Design review of a minibinder against RsfS

The target was ribosomal silencing factor RsfS from Bacillota.

Target sequence: MDKDSAELTLKILKILDDKKALELKALFVGELTTVADYFVIASGTSTTHVKSLCDEVLERLAEEGVTVNHIEGYNSATWILMDYGSIVVHIFTKDERNFYSLERLWGDAKEIALDNVIFD

Starting binder sequence: NDLVEMEISFGRRMVQDVARYGRNKKLVKKIIKVYNKMVKSKDPKEIAFIFVELLDLLKEAERQIKKQEQ

All structures and binding outcomes here were predicted from modeled complexes of target and binder, not measured.

The first design changed the binder's Phe10 to Asp in helix 1 and Ala48 to Phe in helix 3. Neither original residue had assignable contacts, because the starting binder, which served as the initial baseline, could not be placed reliably on the target. The pair was predicted to make a poorer binder. Its placement was also uncertain, so contacts offered no explanation.

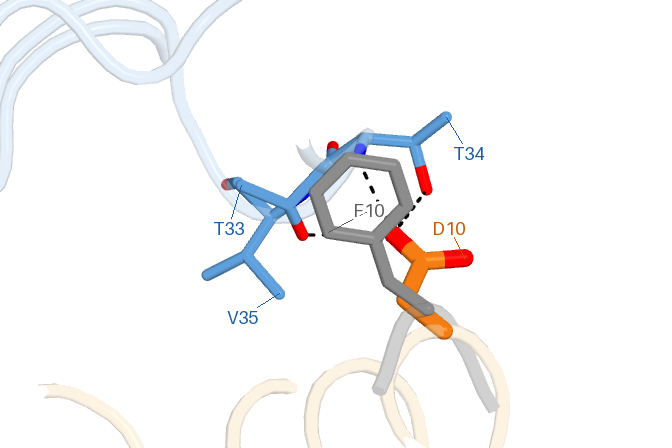
Phe10 to Asp near target Thr33, Thr34 and Val35, with the old binder laid onto the new pose, the old side chain gray, the new one orange and target residues blue. Only one of the repeated predictions is pictured each time, with dashes for its possible hydrogen bonds; the discussion ignores those that don't recur across predictions.

The next design changed Arg13 to Ile in helix 1, where the arginine's partners were likewise unknown. The predicted binding outlook was negative. A long, charged side chain had become a shorter, hydrophobic one, but no dependable pose showed why that mattered.

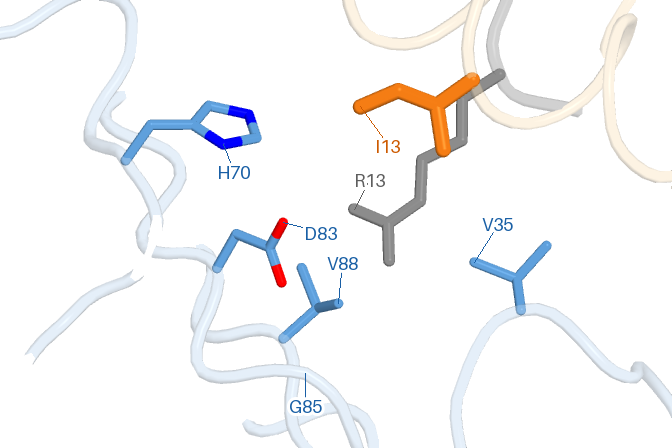
Arg13 to Ile, with target Val35, His70 and Asp83.

Met6 to Tyr put an aromatic ring at another helix 1 position with no established contacts. I'd call it a predicted loser for binding the target. The model again left the binder's position unresolved, and the starting sequence remained the baseline.

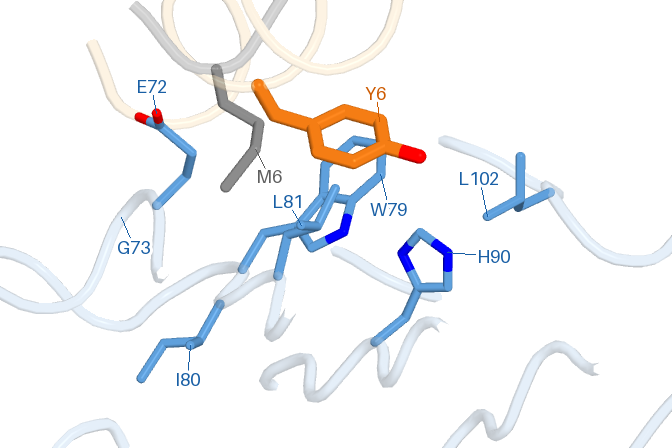
Met6 to Tyr, with target Glu72, Trp79 and Leu81.

Met6 to Val and Arg13 to Phe revisited those positions together, still without known partners for either. The result was likely a poorer binder than the baseline, according to the model. With no trustworthy pose, the loss could not be traced to either replacement.

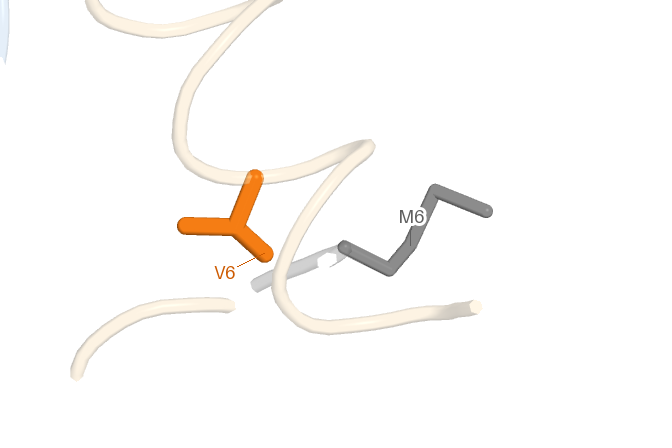
Met6 to Val, with the old binder laid onto the new pose and no target residue close enough to draw.

Met6 to Leu exchanged the same flexible methionine, its contacts undefined, for a branched side chain of similar size. The computed binding outlook was strongly positive, and this design became the baseline. The binder now took a well-defined pose, with Leu6 against target Glu72, Trp79 and Leu81. Leucine probably fitted this largely hydrophobic strand surface in a way that floppier methionine and bulkier tyrosine did not.

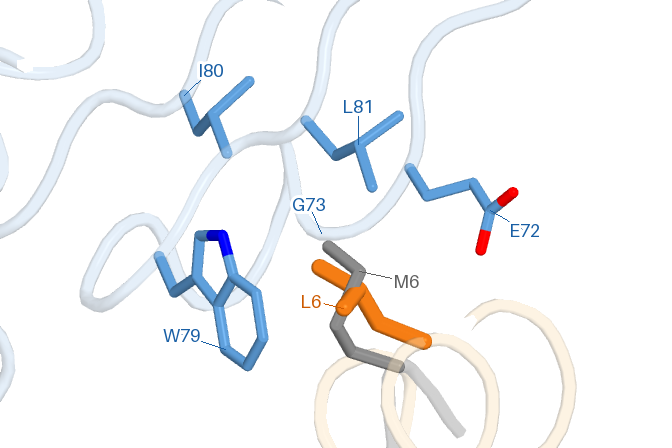
Met6 to Leu, with target Glu72, Trp79 and Leu81.

Asp2 to Leu and Leu3 to Phe altered the start of helix 1. Asp2 had rested against target Gly73 and Asn75 and hydrogen-bonded to Ser76 and the backbone of Asn75 and Ser76, while Leu3 had lain on target Trp79. I'd call the pair a heavy loser for predicted binding. The pose became uncertain, possibly because leucine could not supply the aspartate's hydrogen bonds, though the larger Phe3 may also have contributed.

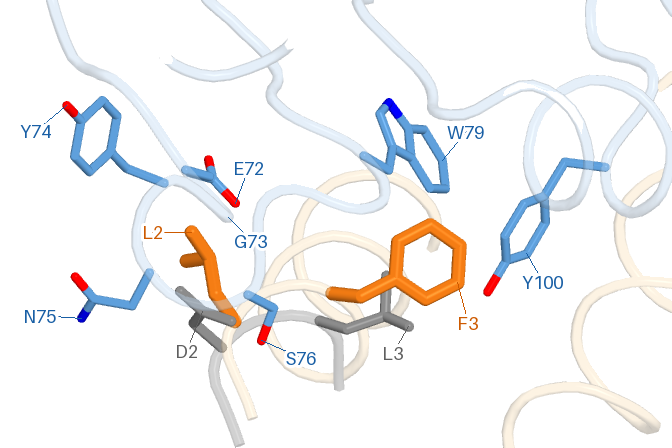
Asp2 to Leu and Leu3 to Phe, laid onto the earlier pose near target Asn75, Ser76 and Trp79.

Another design combined Leu6 to Pro with Phe10 to Tyr. Leu6 had covered target Glu72, Trp79 and Leu81, and Phe10 had met target Phe39, Trp79, Leu81 and His90. The model made this a far poorer binder than the baseline, with no reliable placement. Proline was the likelier cause, since it tends to disrupt a helix and here also removed the leucine that had settled the pose.

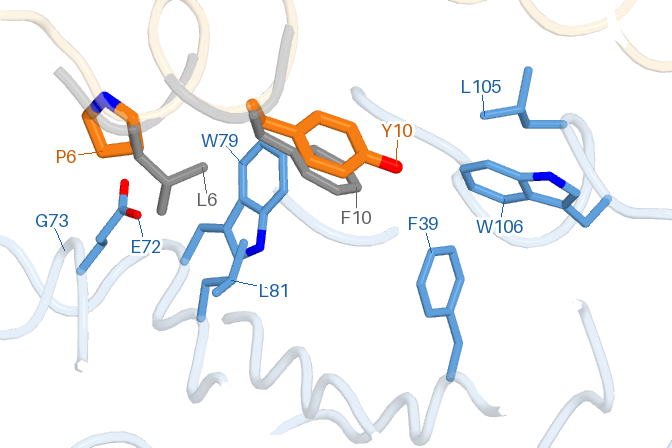
Leu6 to Pro and Phe10 to Tyr, laid onto the earlier pose near target Phe39, Trp79 and Leu81.

Asp2 to Glu came with Leu55 to Phe in helix 3. Asp2 had held the target loop at Asn75 and Ser76, and Leu55 had leaned on target Leu102. The predicted outlook for binding was strongly negative, and the pose was no longer dependable. Glutamate kept the charge but may have been too long for the loop, or phenylalanine may have crowded its neighbors.

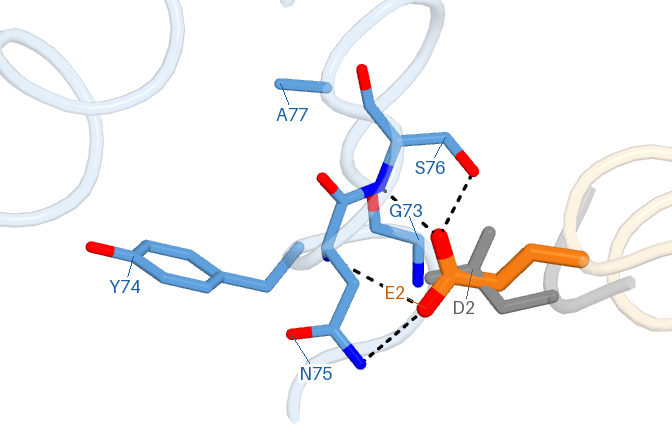
Asp2 to Glu, with target Gly73, Asn75 and Ser76.

Asp17 to Met replaced a helix 1 residue that had both touched and hydrogen-bonded to target Thr34. I'd expect it to be a loser for binding, and it was not kept. Met17 only grazed Thr34, which suggested that this threonine-bearing loop was better served by a polar partner than by extra hydrophobic surface.

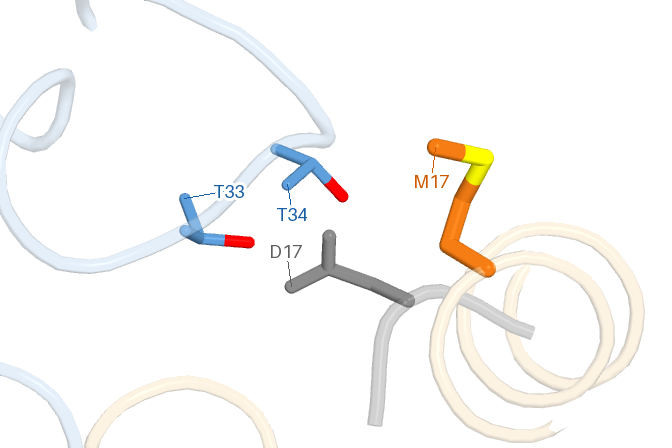
Asp17 to Met, with target Thr33 and Thr34.

Val52 to Lys changed a helix 3 residue that had sat against target Phe99 and Tyr100. The design was predicted to be on par with the baseline, which stayed in place. Lys52 lost Tyr100 but still touched Phe99 and hydrogen-bonded to its backbone, while binder Asp2 gained a bond to the backbone of target Tyr74. The polar gains may have offset the lost packing.

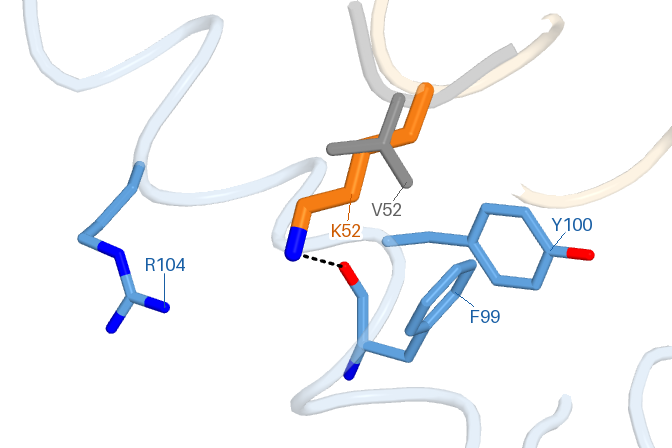
Val52 to Lys, with target Phe99, Tyr100 and Arg104.

Farther along helix 3, Glu62 to Tyr replaced a residue that had contacted only target Thr33. The modeled binding outlook was positive, and Tyr62 joined Leu6 in the baseline. The tyrosine lay against target Leu32, Thr33 and Trp106 and hydrogen-bonded to Thr33. A ring carrying a hydroxyl probably suited this mixture of hydrophobic and polar groups.

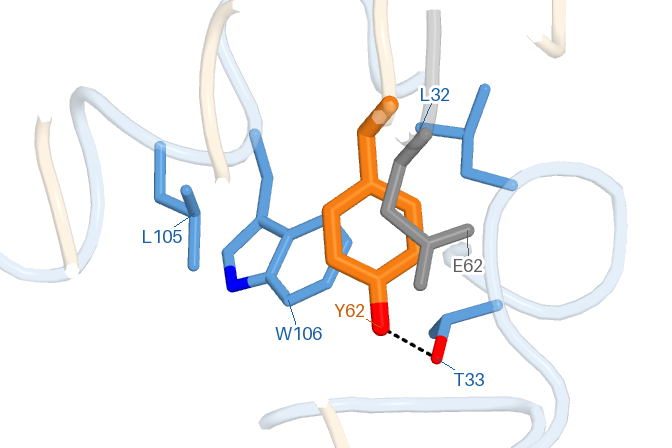
Glu62 to Tyr, with target Leu32, Thr33 and Trp106.

Met14 to Arg introduced a charge in helix 1 where methionine had lightly brushed target Val35, Leu105 and Trp106. I'd call it a loser for modeled binding. Arg14 packed against Trp106, but binder Phe10 lost target Phe39 and Leu81, binder Arg13 lost Val35, and binder Glu69 came near the like-charged target Glu31. Accommodating arginine in a hydrophobic patch may have shifted the surrounding interface.

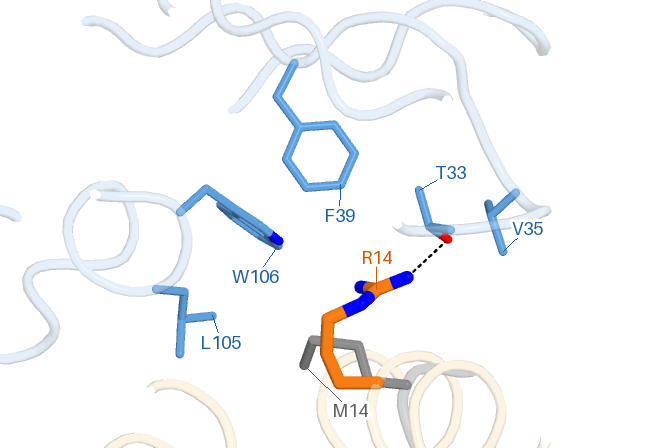
Met14 to Arg, with target Val35, Leu105 and Trp106.

Phe10 to Tyr was then paired with Asp17 to Ser. In this baseline, Phe10 had touched target Phe39, Trp79, Leu81, His90 and Leu102, and Asp17 had hydrogen-bonded to target Thr33, Thr34 and the Thr34 backbone. The prediction was a far poorer binder. Tyr10 gained a hydrogen bond to His90 but lost Phe39 and Leu102, and Ser17 kept only a bond to Thr34. Binder Tyr62 also lost target Leu32 and its bond to Thr33, and binder Arg13 lost target Val35. The losses along that loop pointed toward the shorter serine, although it was not tested alone.

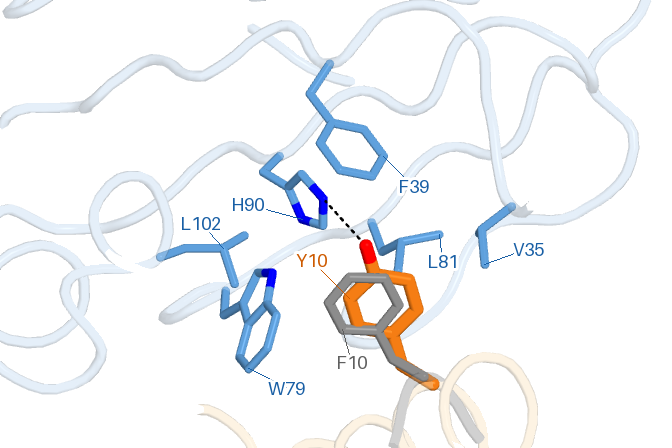
Phe10 to Tyr, with target Phe39, Trp79, Leu81 and His90.

Ala48 to Gly and Leu55 to Ala trimmed helix 3, where Ala48 had met target Phe99 and Leu55 had met target Tyr100 and Leu102. The expected binding outlook was neutral, and neither was retained. Gly48 only skimmed Phe99 and Tyr100, Ala55 just reached target Leu105, and binder Phe10 lost Leu102. That tolerance suggested these side chains carried little of the interface.

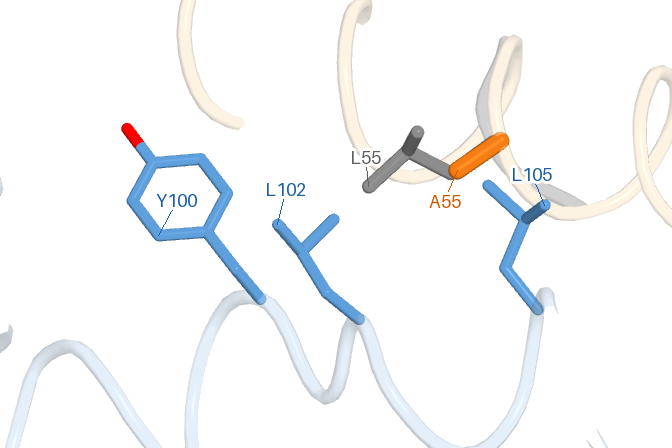
Leu55 to Ala, with target Tyr100, Leu102 and Leu105.

Asp2 to Thr and Ser9 to Asp changed polar positions in helix 1. Asp2 had hydrogen-bonded to the target loop at Asn75 and Ser76, and Ser9 to target Glu72. I'd call the combination a predicted loser for binding. Thr2 made only faint contact with target Gly73 and Ser76, and Asp9 put a negative charge against Glu72. Lost hydrogen bonds and charge repulsion were both plausible causes.

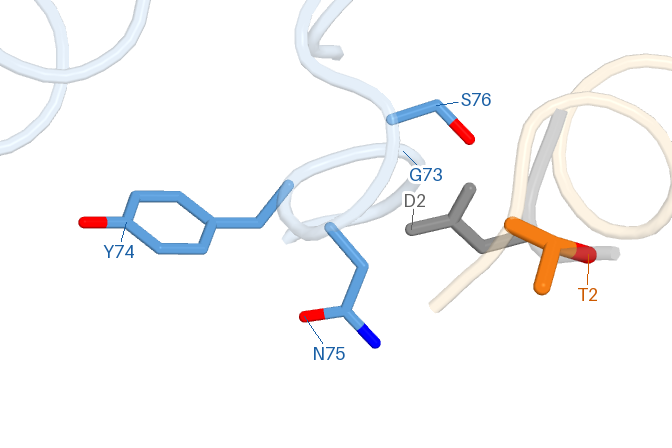
Asp2 to Thr, with target Gly73, Asn75 and Ser76.

Asp2 to Leu returned alongside Leu3 to Tyr, replacing the residues that had engaged the target's Asn75 loop and Trp79, respectively. This was computed to be a far poorer binder than the baseline, and it could not be placed reliably. Every design that changed Asp2 had fared badly, which implicated its hydrogen bonds, though each had carried a second replacement.

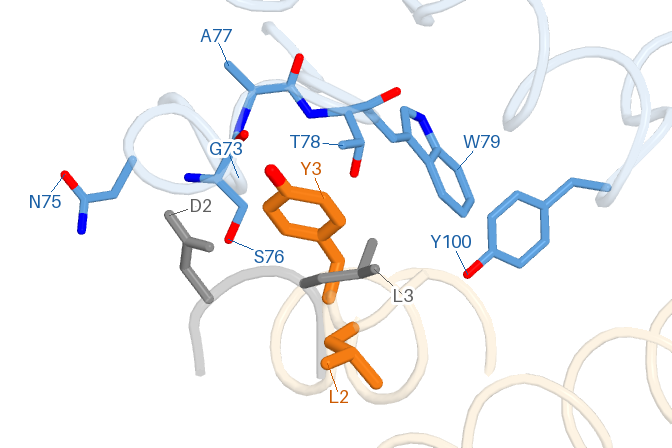
Asp2 to Leu and Leu3 to Tyr, laid onto the earlier pose near target Asn75, Ser76 and Trp79.

Met14 to Leu and Tyr21 to Gln were made together in helix 1. Met14 had sat loosely by target Val35, Leu105 and Trp106, and Tyr21 had rested on target Thr34. The predicted binding outlook was positive, and both entered the baseline. Leu14 packed against Leu105 and Trp106, Gln21 lightly touched target Leu32 through Thr34, and binder Arg20 gained a hydrogen bond to Thr34. The gain could have come from firmer hydrophobic packing, from room made for Arg20, or from both.

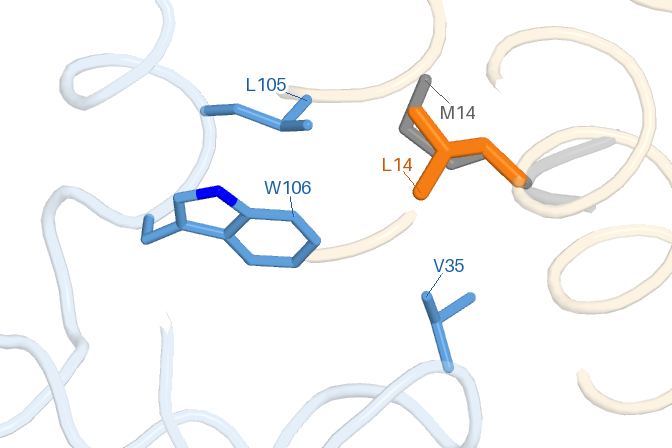
Met14 to Leu, with target Val35, Leu105 and Trp106.

Glu7 to Gly removed a helix 1 side chain that had hydrogen-bonded to target Tyr100. I'd call it a loser by a wide margin for predicted binding. Gly7 made no consistent target contact, although binder Asp2 added packing against target Ser76. The missing bond probably mattered, and glycine's flexibility may also have destabilized the helix next to Leu6.

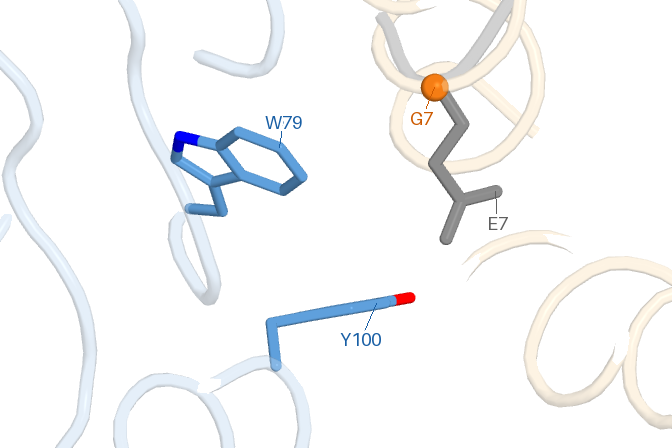
Glu7 to Gly, with target Trp79 and Tyr100.

Phe10 to Tyr was also combined with Glu69 to Asn, near the end of helix 3. Phe10 had sat among target Phe39, Trp79, Leu81, His90 and Leu102, while Glu69 had lacked a steady partner. The pair was predicted to make a better binder and became the baseline. Tyr10 gave up Phe39, kept the other contacts and hydrogen-bonded to His90. Asn69 brushed target Glu31, and binder Asp17 gained target Val35. The new bond or the removal of a negative charge near Glu31 could have helped. Either way, the earlier losses involving Tyr10 probably depended on the accompanying Pro6 or Ser17.

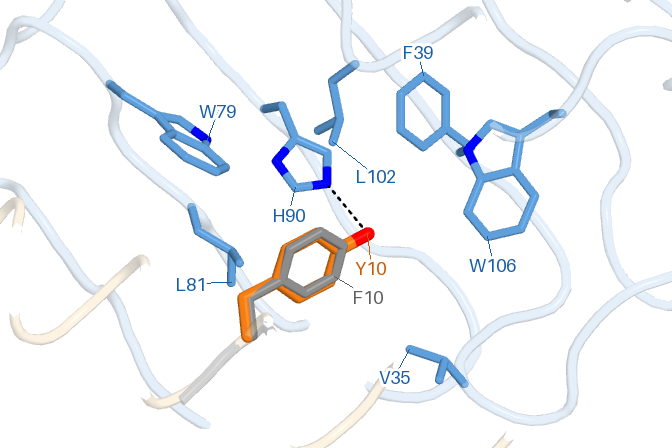
Phe10 to Tyr, with target Trp79, Leu81, His90 and Leu102.

That design was the best overall, with a confidently modeled interface and far better predicted binding than the start. It carried Leu6, Tyr10, Leu14, Gln21, Tyr62 and Asn69.

Final binder sequence: NDLVELEISYGRRLVQDVARQGRNKKLVKKIIKVYNKMVKSKDPKEIAFIFVELLDLLKEAYRQIKKQNQ

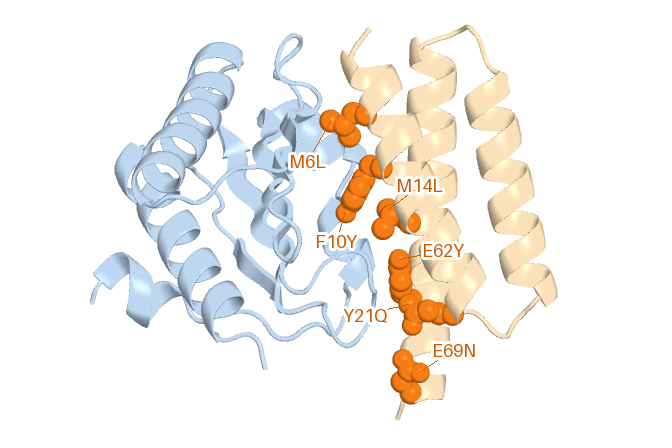
The whole final complex, with the target pale blue, the binder pale orange and side chains that differ from the start as orange spheres.

The predictions favored a binder whose helix 1 laid hydrophobic side chains across target Trp79 and Leu81 and on toward Leu105 and Trp106. Leucine at binder position 6 had the clearest support, as a large gain from a single replacement. Around it lay Leu3, an aromatic ring at position 10 and leucine at 14, although Tyr10 and Leu14 each arrived as part of a pair. On helix 3, the model preferred tyrosine at 62, spanning target Leu32, Thr33 and Trp106, whereas positions 48, 52 and 55 tolerated glycine, lysine and alanine, respectively.

Around that core, the predictions favored well-matched polar side chains: binder Asp2 for the target loop at Asn75 and Ser76, Glu7 for target Tyr100, and Asp17 for target Thr33 and Thr34. The final model also showed salt bridges from binder Arg13 to target Glu72 and Asp83, and from the untested binder Lys66 to target Asp108. The predictions argued against tyrosine at 6, glycine at 7, isoleucine at 13, arginine at 14 and methionine at 17. On the less direct evidence of paired replacements, they also favored avoiding proline at 6, serine at 17, an acidic residue facing target Glu72, and the loss of Asp2.